# Side-chain changes at a nanobody interface with a CARD domain-containing protein

The target was a CARD domain-containing protein from unclassified Candidatus Bathyarchaeota, and the sequence used may represent one domain of it. The binder was a nanobody (VHH) of 124 residues.

Target sequence: MARGERRRLLEGIVVLIRDTTWKCGRVERTVLEFLRNDIKGRGRARIKDMLERLEADGHKRSEFLDAIKRLEKRRIVKIMMPDSA

Starting binder sequence: EVQLVESGGGLVRAGGSLRLSCAASLRFSFSFSLTVGWFRQDPGKEREFVAAIRWEDGSTSYPDSVKGRFTISKDNARNAVYLQMNNLKPEDTAVYYCAVKYNVWPDSTRYVYWGQGTQVTVSS

Folding the sequences together gives this model.
């Protein structure tokens, strides 16, 4: 994933659309469990806020963003981006 | 936020035992990516790690100060974690907190959800 694409993703909201862990790796499962355990029951989080709570910086940030994109490709989550920027 | 609720604290004589429970309220489930820990704190001091259990494989961790006396366990069906405290000593007196961290990597150290605490008092 390109560096600029990763920066853009940080402004997005990730939303759980299927509750499955089938063929998910450890990072993917962490994302899904974080979303499932959303206290407001909406199954969503700002990607920036999720990464902060998970202490995902540097290389770990890239792995989480790549995992989120893999989950999106499998239609397990969707990514909502702000209209501008 | 997630609410963790500790119970089972109280007053006990030295040499006695207590069992603490930690339950998650609302829609929170203890699950694969989590480690659940117990911490304790005296007034005016730093929190001290007491025990942890990794949900995925049930592996446990303890500091030397409680090893052999305290046992952490989990119950998947009840969505709960327990701390069995045996051979209690006056220095075990503290507020005990249940907490949760995500453990996707071995160096994850930040506990992100904390309970309100339960008082344990060990008298001579």
């Amino acid at each position: 994933m390109a560096r600029g694409e990763r920066r853009r993703l940080l402004e997005g909201i990730v939303v759980l659309i299927r509750d499955t862990t089938w063929k998910c790796g450890r990072v993917e499962r962490t994302v899904l469990e974080f979303l499932r355990n959303d206290i407001k029951g909406r199954g969503r989080a700002r990607i920036k806020d999720m990464l902060e709570r998970l202490e995902a910086d540097g290389h770990k940030r890239s792995e989480f963003l790549d995992a989120i994109k893999r989950l999106e490709k499998r239609r397990i989550v969707k990514i909502m981006m702000p209209d501008s920027a | 936020e997630v609410q963790l609720v500790e119970s089972g604290g109280g007053l006990v004589r030295a040499g006695g035992s207590l069992r603490l429970s930690c339950a998650a309220s609302l829609r929170f489930s203890f699950s694969f990516s989590l480690t659940v820990g117990w911490f304790r704190q005296d007034p005016g001091k730093e929190r001290e790690f007491v025990a942890a259990i990794r949900w995925e494989d049930g592996s446990t961790s303890y500091p030397d100060s409680v090893k052999g006396r305290f046992t952490i366990s989990k119950d998947n069906a009840r969505n709960a974690v327990y701390l069995q405290m045996n051979n209690l000593k006056p220095e075990d007196t503290a507020v005990y907190y249940c907490a949760v961290k995500y453990n996707v990597w071995p160096d994850s150290t930040r506990y992100v959800y904390w309970g309100q605490g339960t008082q344990v008092t060990v008298s001579s």

Residues are numbered sequentially along each chain, without an antibody numbering scheme. The site on the target comprised a helical face running from R26 to N37, the following loop from D38 to G41, and a neighbouring stretch that included helical E52 to L54, a loop from E55 to D57, and helical K60 and F64. The binder approached the first helix mainly through CDR1 and the neighbouring stretch through CDR3, with CDR2 beside target R26.

All structures and outcomes described here are model predictions, and none was tested by experiment. Each candidate carried one substitution in the binder and was compared with the best design so far, which at first was the starting sequence.

## The helical face from R26 to N37

Y102T in the binder's CDR3 gave what was likely a far poorer binder than the starting design. The tyrosine had rested against target F34 and L54, whereas the threonine variant could not be placed reliably on the target. A short, branched side chain probably could not replace the ring across this hydrophobic patch.

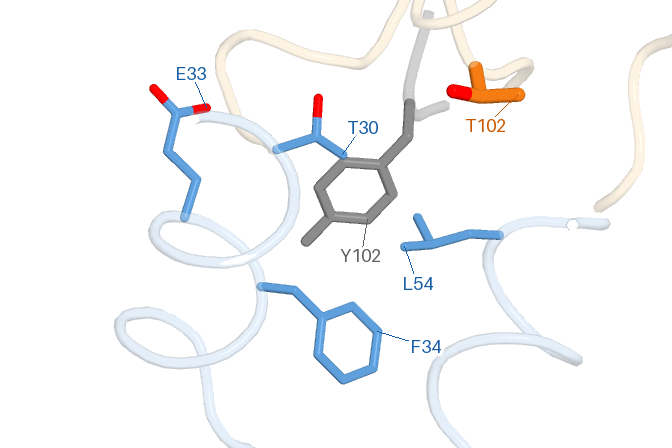
Y102T is shown near target T30, E33, F34 and L54, with the old side chain in gray, the new one in orange and the target's residues in blue. Only one of the repeated predictions is pictured each time, with dashes for its possible hydrogen bonds; the text follows the consensus of the predictions, so the two can differ.

Bearing the S33D substitution in CDR1, the binder was predicted to bind less strongly. The serine had packed against target T30 and formed hydrogen bonds with target E33, including one through the backbone. Aspartate only grazed target R26, while the salt bridge from binder E56 to R26 and the contact of binder V104 with target F64 disappeared. Repulsion between the new carboxylate and E33 may have contributed.

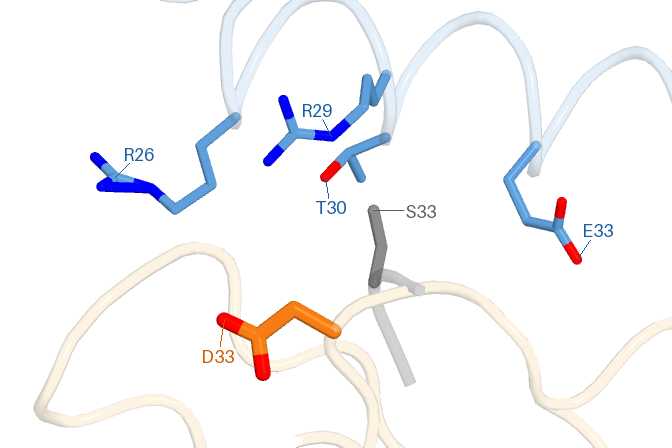
S33D is shown with target R26, R29, T30 and E33.

What S29N produced in the model was tighter binding. Asparagine kept the backbone hydrogen bond that this CDR1 position made to target N37, so the local contact did not explain the gain. The differences lay in CDR3, where binder W105 gained packing against target V27, E55 and A56, and both V104 and W105 left target F64. S29N was carried forward.

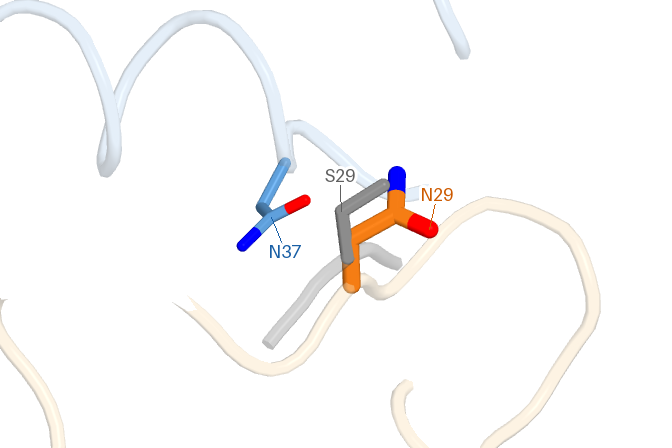
S29N is shown beside target N37.

S33R sharply lowered predicted binding. The serine's contacts with target T30 and E33 gave way to a complex with no dependable arrangement, even though arginine might have complemented the charge of E33. Since side chains of both charges had fared worse than serine, the position probably favored a small, neutral residue.

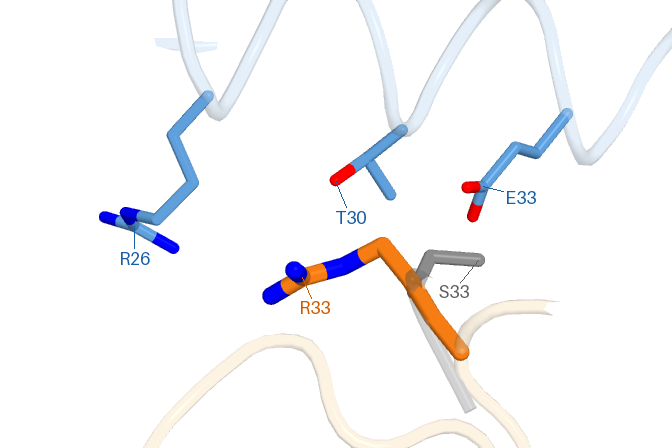
S33R is shown with target R26, T30 and E33.

The binder bearing Y102F was expected to engage the target far less tightly than the best design so far. Phenylalanine retained the ring that had lain against target F34 and L54, yet no convincing binding geometry emerged. This suggested that the hydroxyl group mattered, although the tyrosine's contacts did not reveal why.

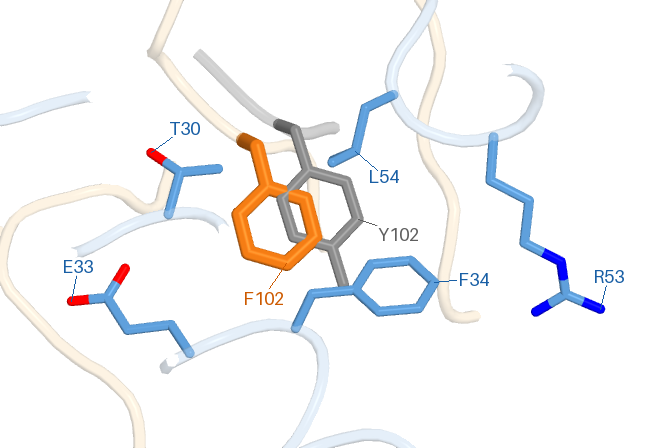
Y102F is shown with target T30, E33, F34, R53 and L54.

## The flanking loops and the hydrophobic patch

R27Y in CDR1 likely made a poorer binder than the best design so far. The arginine had hydrogen-bonded to the backbone of target I39 and packed against I39 and K40, whereas tyrosine kept only the K40 contact. Binder W105 also returned to target F64, losing its packing on E55 and A56 and a hydrogen bond to the L54 backbone. A long, flexible hydrogen-bond donor appeared better suited to this target loop than a rigid ring.

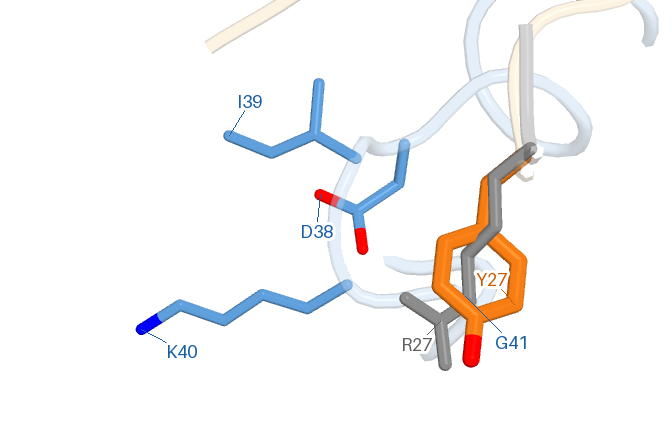
R27Y is shown against the target loop of D38, I39, K40 and G41.

With the Y102G substitution, the binder was predicted to bind much less strongly. Glycine removed the whole side chain that had covered target F34 and L54, and the model found no trustworthy placement for the variant. Lost packing and a more flexible CDR3 were both plausible causes.

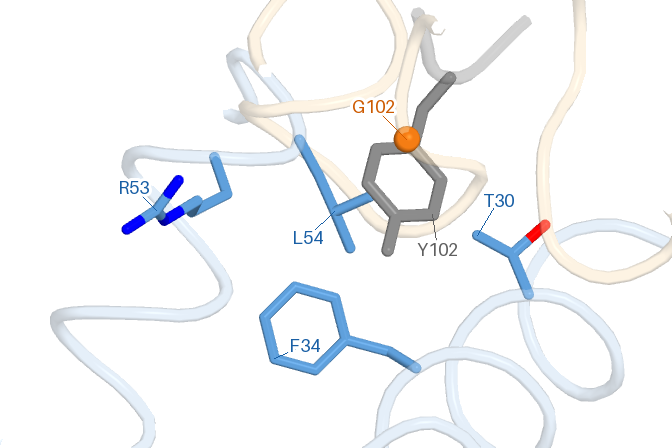
Y102G, laid onto the earlier design's pose, is shown with target T30, F34, R53 and L54.

The computed result of F28D was far weaker binding. This CDR1 phenylalanine had packed against target N37, and with aspartate the position of the binder became uncertain. Exchanging a large nonpolar ring for a small charged group probably removed useful packing, and may also have unsettled the binder's loop.

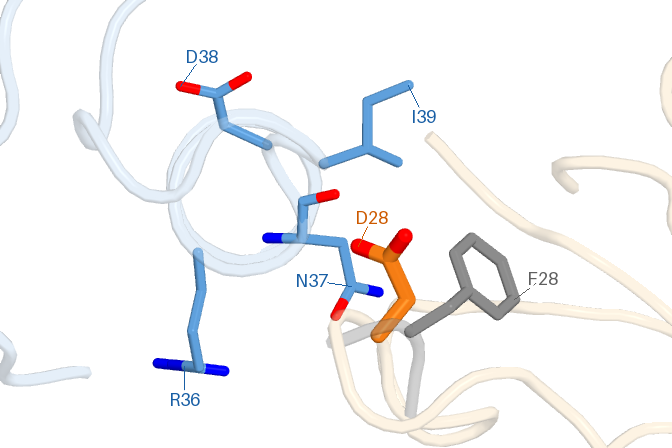
F28D, laid onto the earlier design's pose, is shown with target R36, N37, D38 and I39.

In CDR3, V104I lowered predicted binding. Valine had touched target R26, V27 and T30; isoleucine kept R26 and T30 but exchanged V27 for F64. Its neighbour, binder W105, lost contact with target V27 and E63. The extra methylene seemed to disturb the fit of the loop more than it added useful hydrophobic surface.

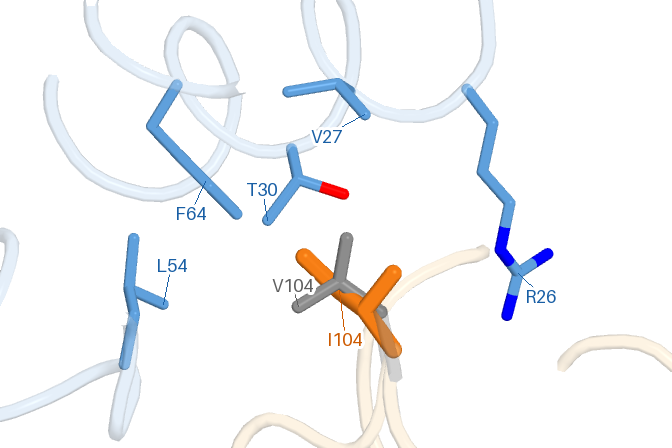
V104I is shown with target R26, V27, T30, L54 and F64.

The binder bearing D107G was modelled as holding the target less tightly than the best design so far. The CDR3 aspartate had formed a salt bridge with target K60, while glycine made no persistent contact. Binder W105 lost its hydrogen bond to the target L54 backbone and its packing on E55 and E63. New hydrogen bonds, from the backbone of binder N103 to target R26 and from W105 to E63, apparently did not compensate. Either the missing charge or a looser loop could have been responsible.

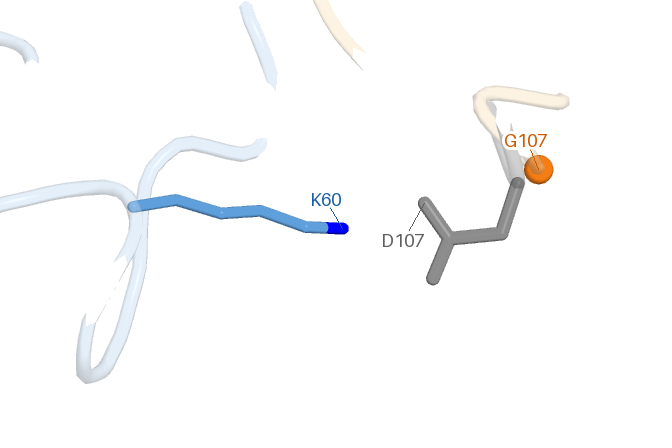
D107G is shown opposite target K60.

## CDR1 opposite target R29 and E33

F32L in the binder was likely far poorer than the best design so far. Phenylalanine had packed against target R29 and E33, but leucine merely brushed E33. Binder S33 lost target T30, and W105 lost its contacts with the target L54 backbone and E55, although V104 regained F64. Hydrophobicity alone was seemingly insufficient, perhaps because a flat ring lay better along these long target side chains.

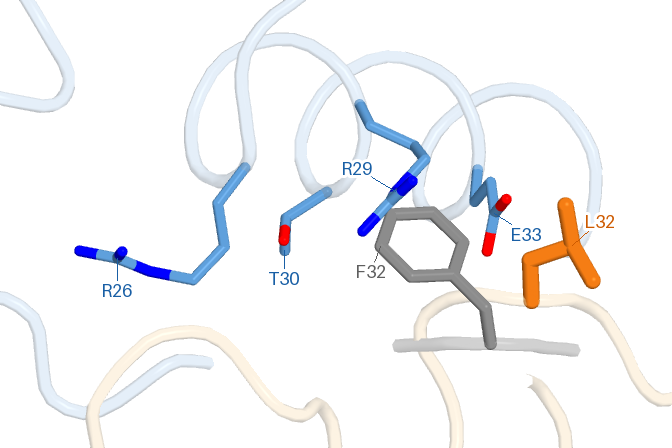
F32L is shown with target R26, R29, T30 and E33.

Bearing F32Q, the binder was also predicted to bind less strongly. Glutamine made only glancing contact with target R29 and E33, where the ring had packed, and its amide formed no hydrogen bond to them. Binder V104 again reached target F64, while W105 lost V27 and E55. A flexible polar chain appeared to be a poor substitute for the aromatic surface.

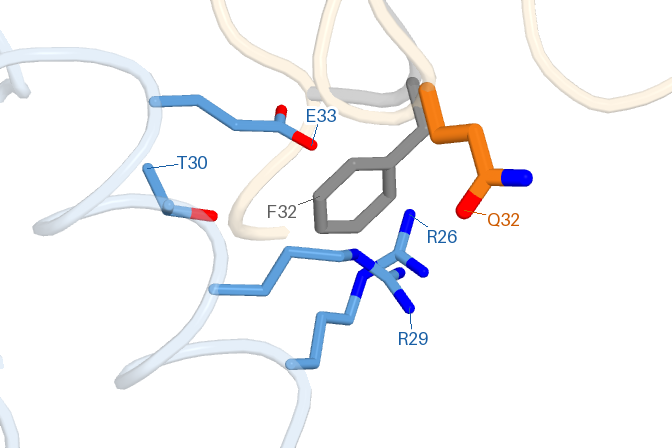
F32Q is shown with target R26, R29, T30 and E33.

What S31N yielded was a prediction of tighter binding. Serine had both packed against and hydrogen-bonded to target E33, whereas asparagine kept only the packing. Binder S33 lost its hydrogen bonds to E33 as well. The contacts therefore did not account for the improvement, but they indicated that these bonds were dispensable in this design. S31N was retained alongside S29N.

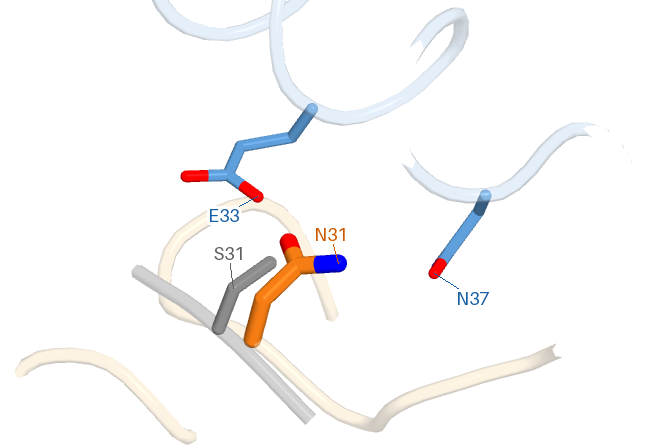
S31N is shown with target E33 and N37.

Here F32R lowered the expected binding. In place of the ring's packing on target R29 and E33, arginine formed a salt bridge with E33 and a hydrogen bond to target T21. It still packed against R29, but brought a like charge close to it. Binder E56 lost its salt bridge with target R26, and binder Y102 lost contact with target R53. The new polar interactions apparently failed to offset these costs and the loss of the ring.

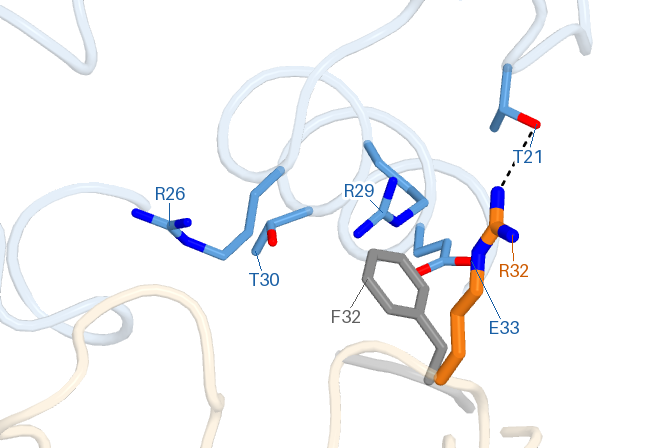
F32R is shown with target T21, R26, R29, T30 and E33.

## The stretch from R53 to K60 and the adjoining helix

The binder bearing W105Q in CDR3 was predicted to engage the target more tightly than the best design so far. Tryptophan had spread over target V27, E55, A56, K60 and E63 and hydrogen-bonded to the L54 backbone. Glutamine kept the packing on E55 and formed hydrogen bonds to the backbones of E55 and D57 and to the D57 side chain. An amide, able both to donate and to accept hydrogen bonds, probably suited this polar loop better than the bulky indole.

The surrounding contacts shifted too. Binder V104 moved from target V27 and T30 to L54 and A56, binder F32 gained T30, and binder D107 lost its salt bridge with K60, which was thus not required in this arrangement. W105Q joined the two retained substitutions.

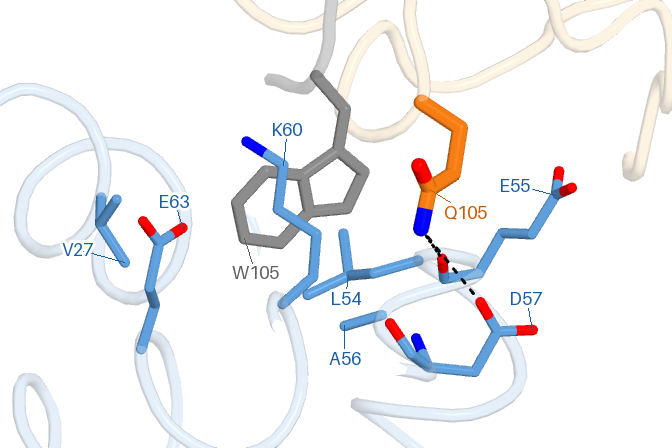
W105Q is shown with target V27, L54, E55, A56, D57, K60 and E63.

F32P in CDR1 gave what was likely a poorer binder than the best design so far. Phenylalanine by then packed against target R26, R29, T30 and E33, whereas proline maintained no lasting contact with the target. As with the other replacements at this position, loss of the broad aromatic face was a plausible cause.

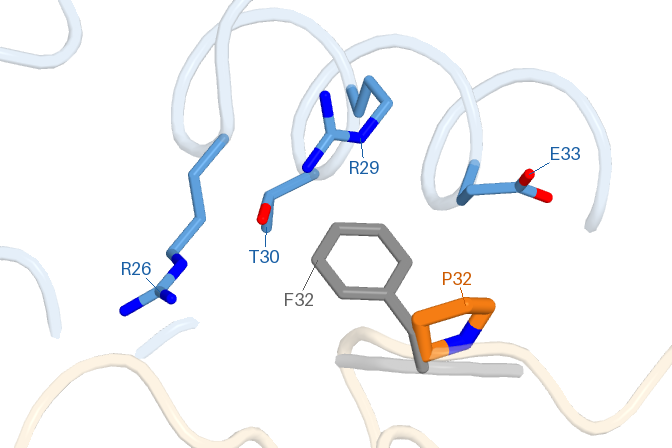
F32P is shown with target R26, R29, T30 and E33.

With Y102T, now introduced on top of S29N+S31N+W105Q, the binder was predicted to bind far less strongly. Tyrosine had packed against target F34, R53 and L54. Threonine kept L54 and hydrogen-bonded to its backbone but reached neither F34 nor R53, and binder R27 lost contact with target G41. The added hydrogen bond seemingly could not make up for the missing ring.

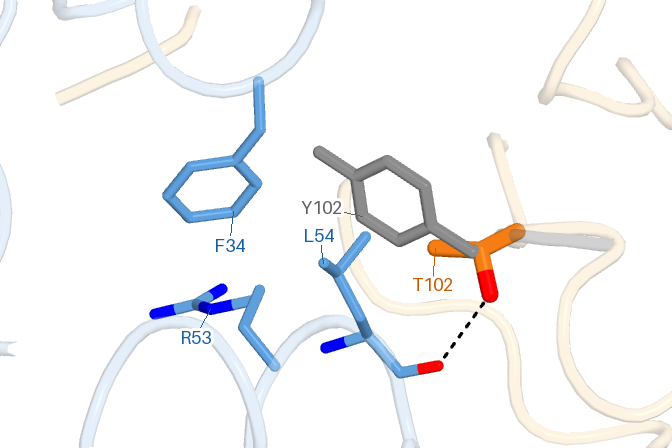
Y102T is shown with target F34, R53 and L54.

## What the target favored in a binder

The best design overall was S29N+S31N+W105Q. It was predicted to bind far better than the starting design, and its interface was modelled with confidence.

Final binder sequence: EVQLVESGGGLVRAGGSLRLSCAASLRFNFNFSLTVGWFRQDPGKEREFVAAIRWEDGSTSYPDSVKGRFTISKDNARNAVYLQMNNLKPEDTAVYYCAVKYNVQPDSTRYVYWGQGTQVTVSS

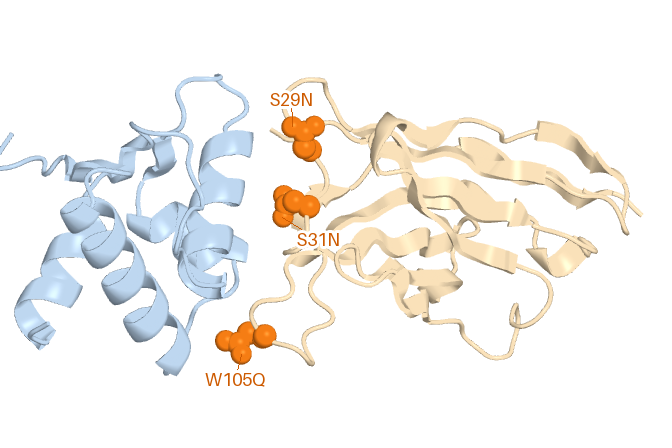
The whole final complex is shown with the target in pale blue, the binder in pale orange and the side chains that differ from the start as orange spheres.

The predictions favored keeping the binder's aromatic residues Y102, F32 and F28. Y102 covered target F34, R53 and L54, and even phenylalanine failed to replace it. F32 lay across target R26, R29, T30 and E33, and outperformed aliphatic, polar and charged alternatives. F28 packed against target N37, although only aspartate was tried in its place.

Around these rings, the models preferred compact side chains in the binder: serine at 33 against target T30, and valine at 104, which finally sat among target L54, A56, K60 and F64. Toward the target's loops they preferred hydrogen-bonding groups, with binder R27 reaching the I39 backbone and Q105 engaging E55 and D57. Asparagine was favored over serine at binder positions 29 and 31, for reasons the contacts left unclear. Binder E56 paired with target R26 in the final design but was never varied.

The changes to avoid, according to these predictions, were replacing Y102, removing the ring at 28 or 32, placing a charged residue at 33, enlarging V104 to isoleucine, and introducing tyrosine at 27 or glycine at 107. A new hydrogen bond or salt bridge did not rescue the loss of a ring at 32 or 102, whereas at 105, facing the polar loop, the exchange of a ring for an amide was favored.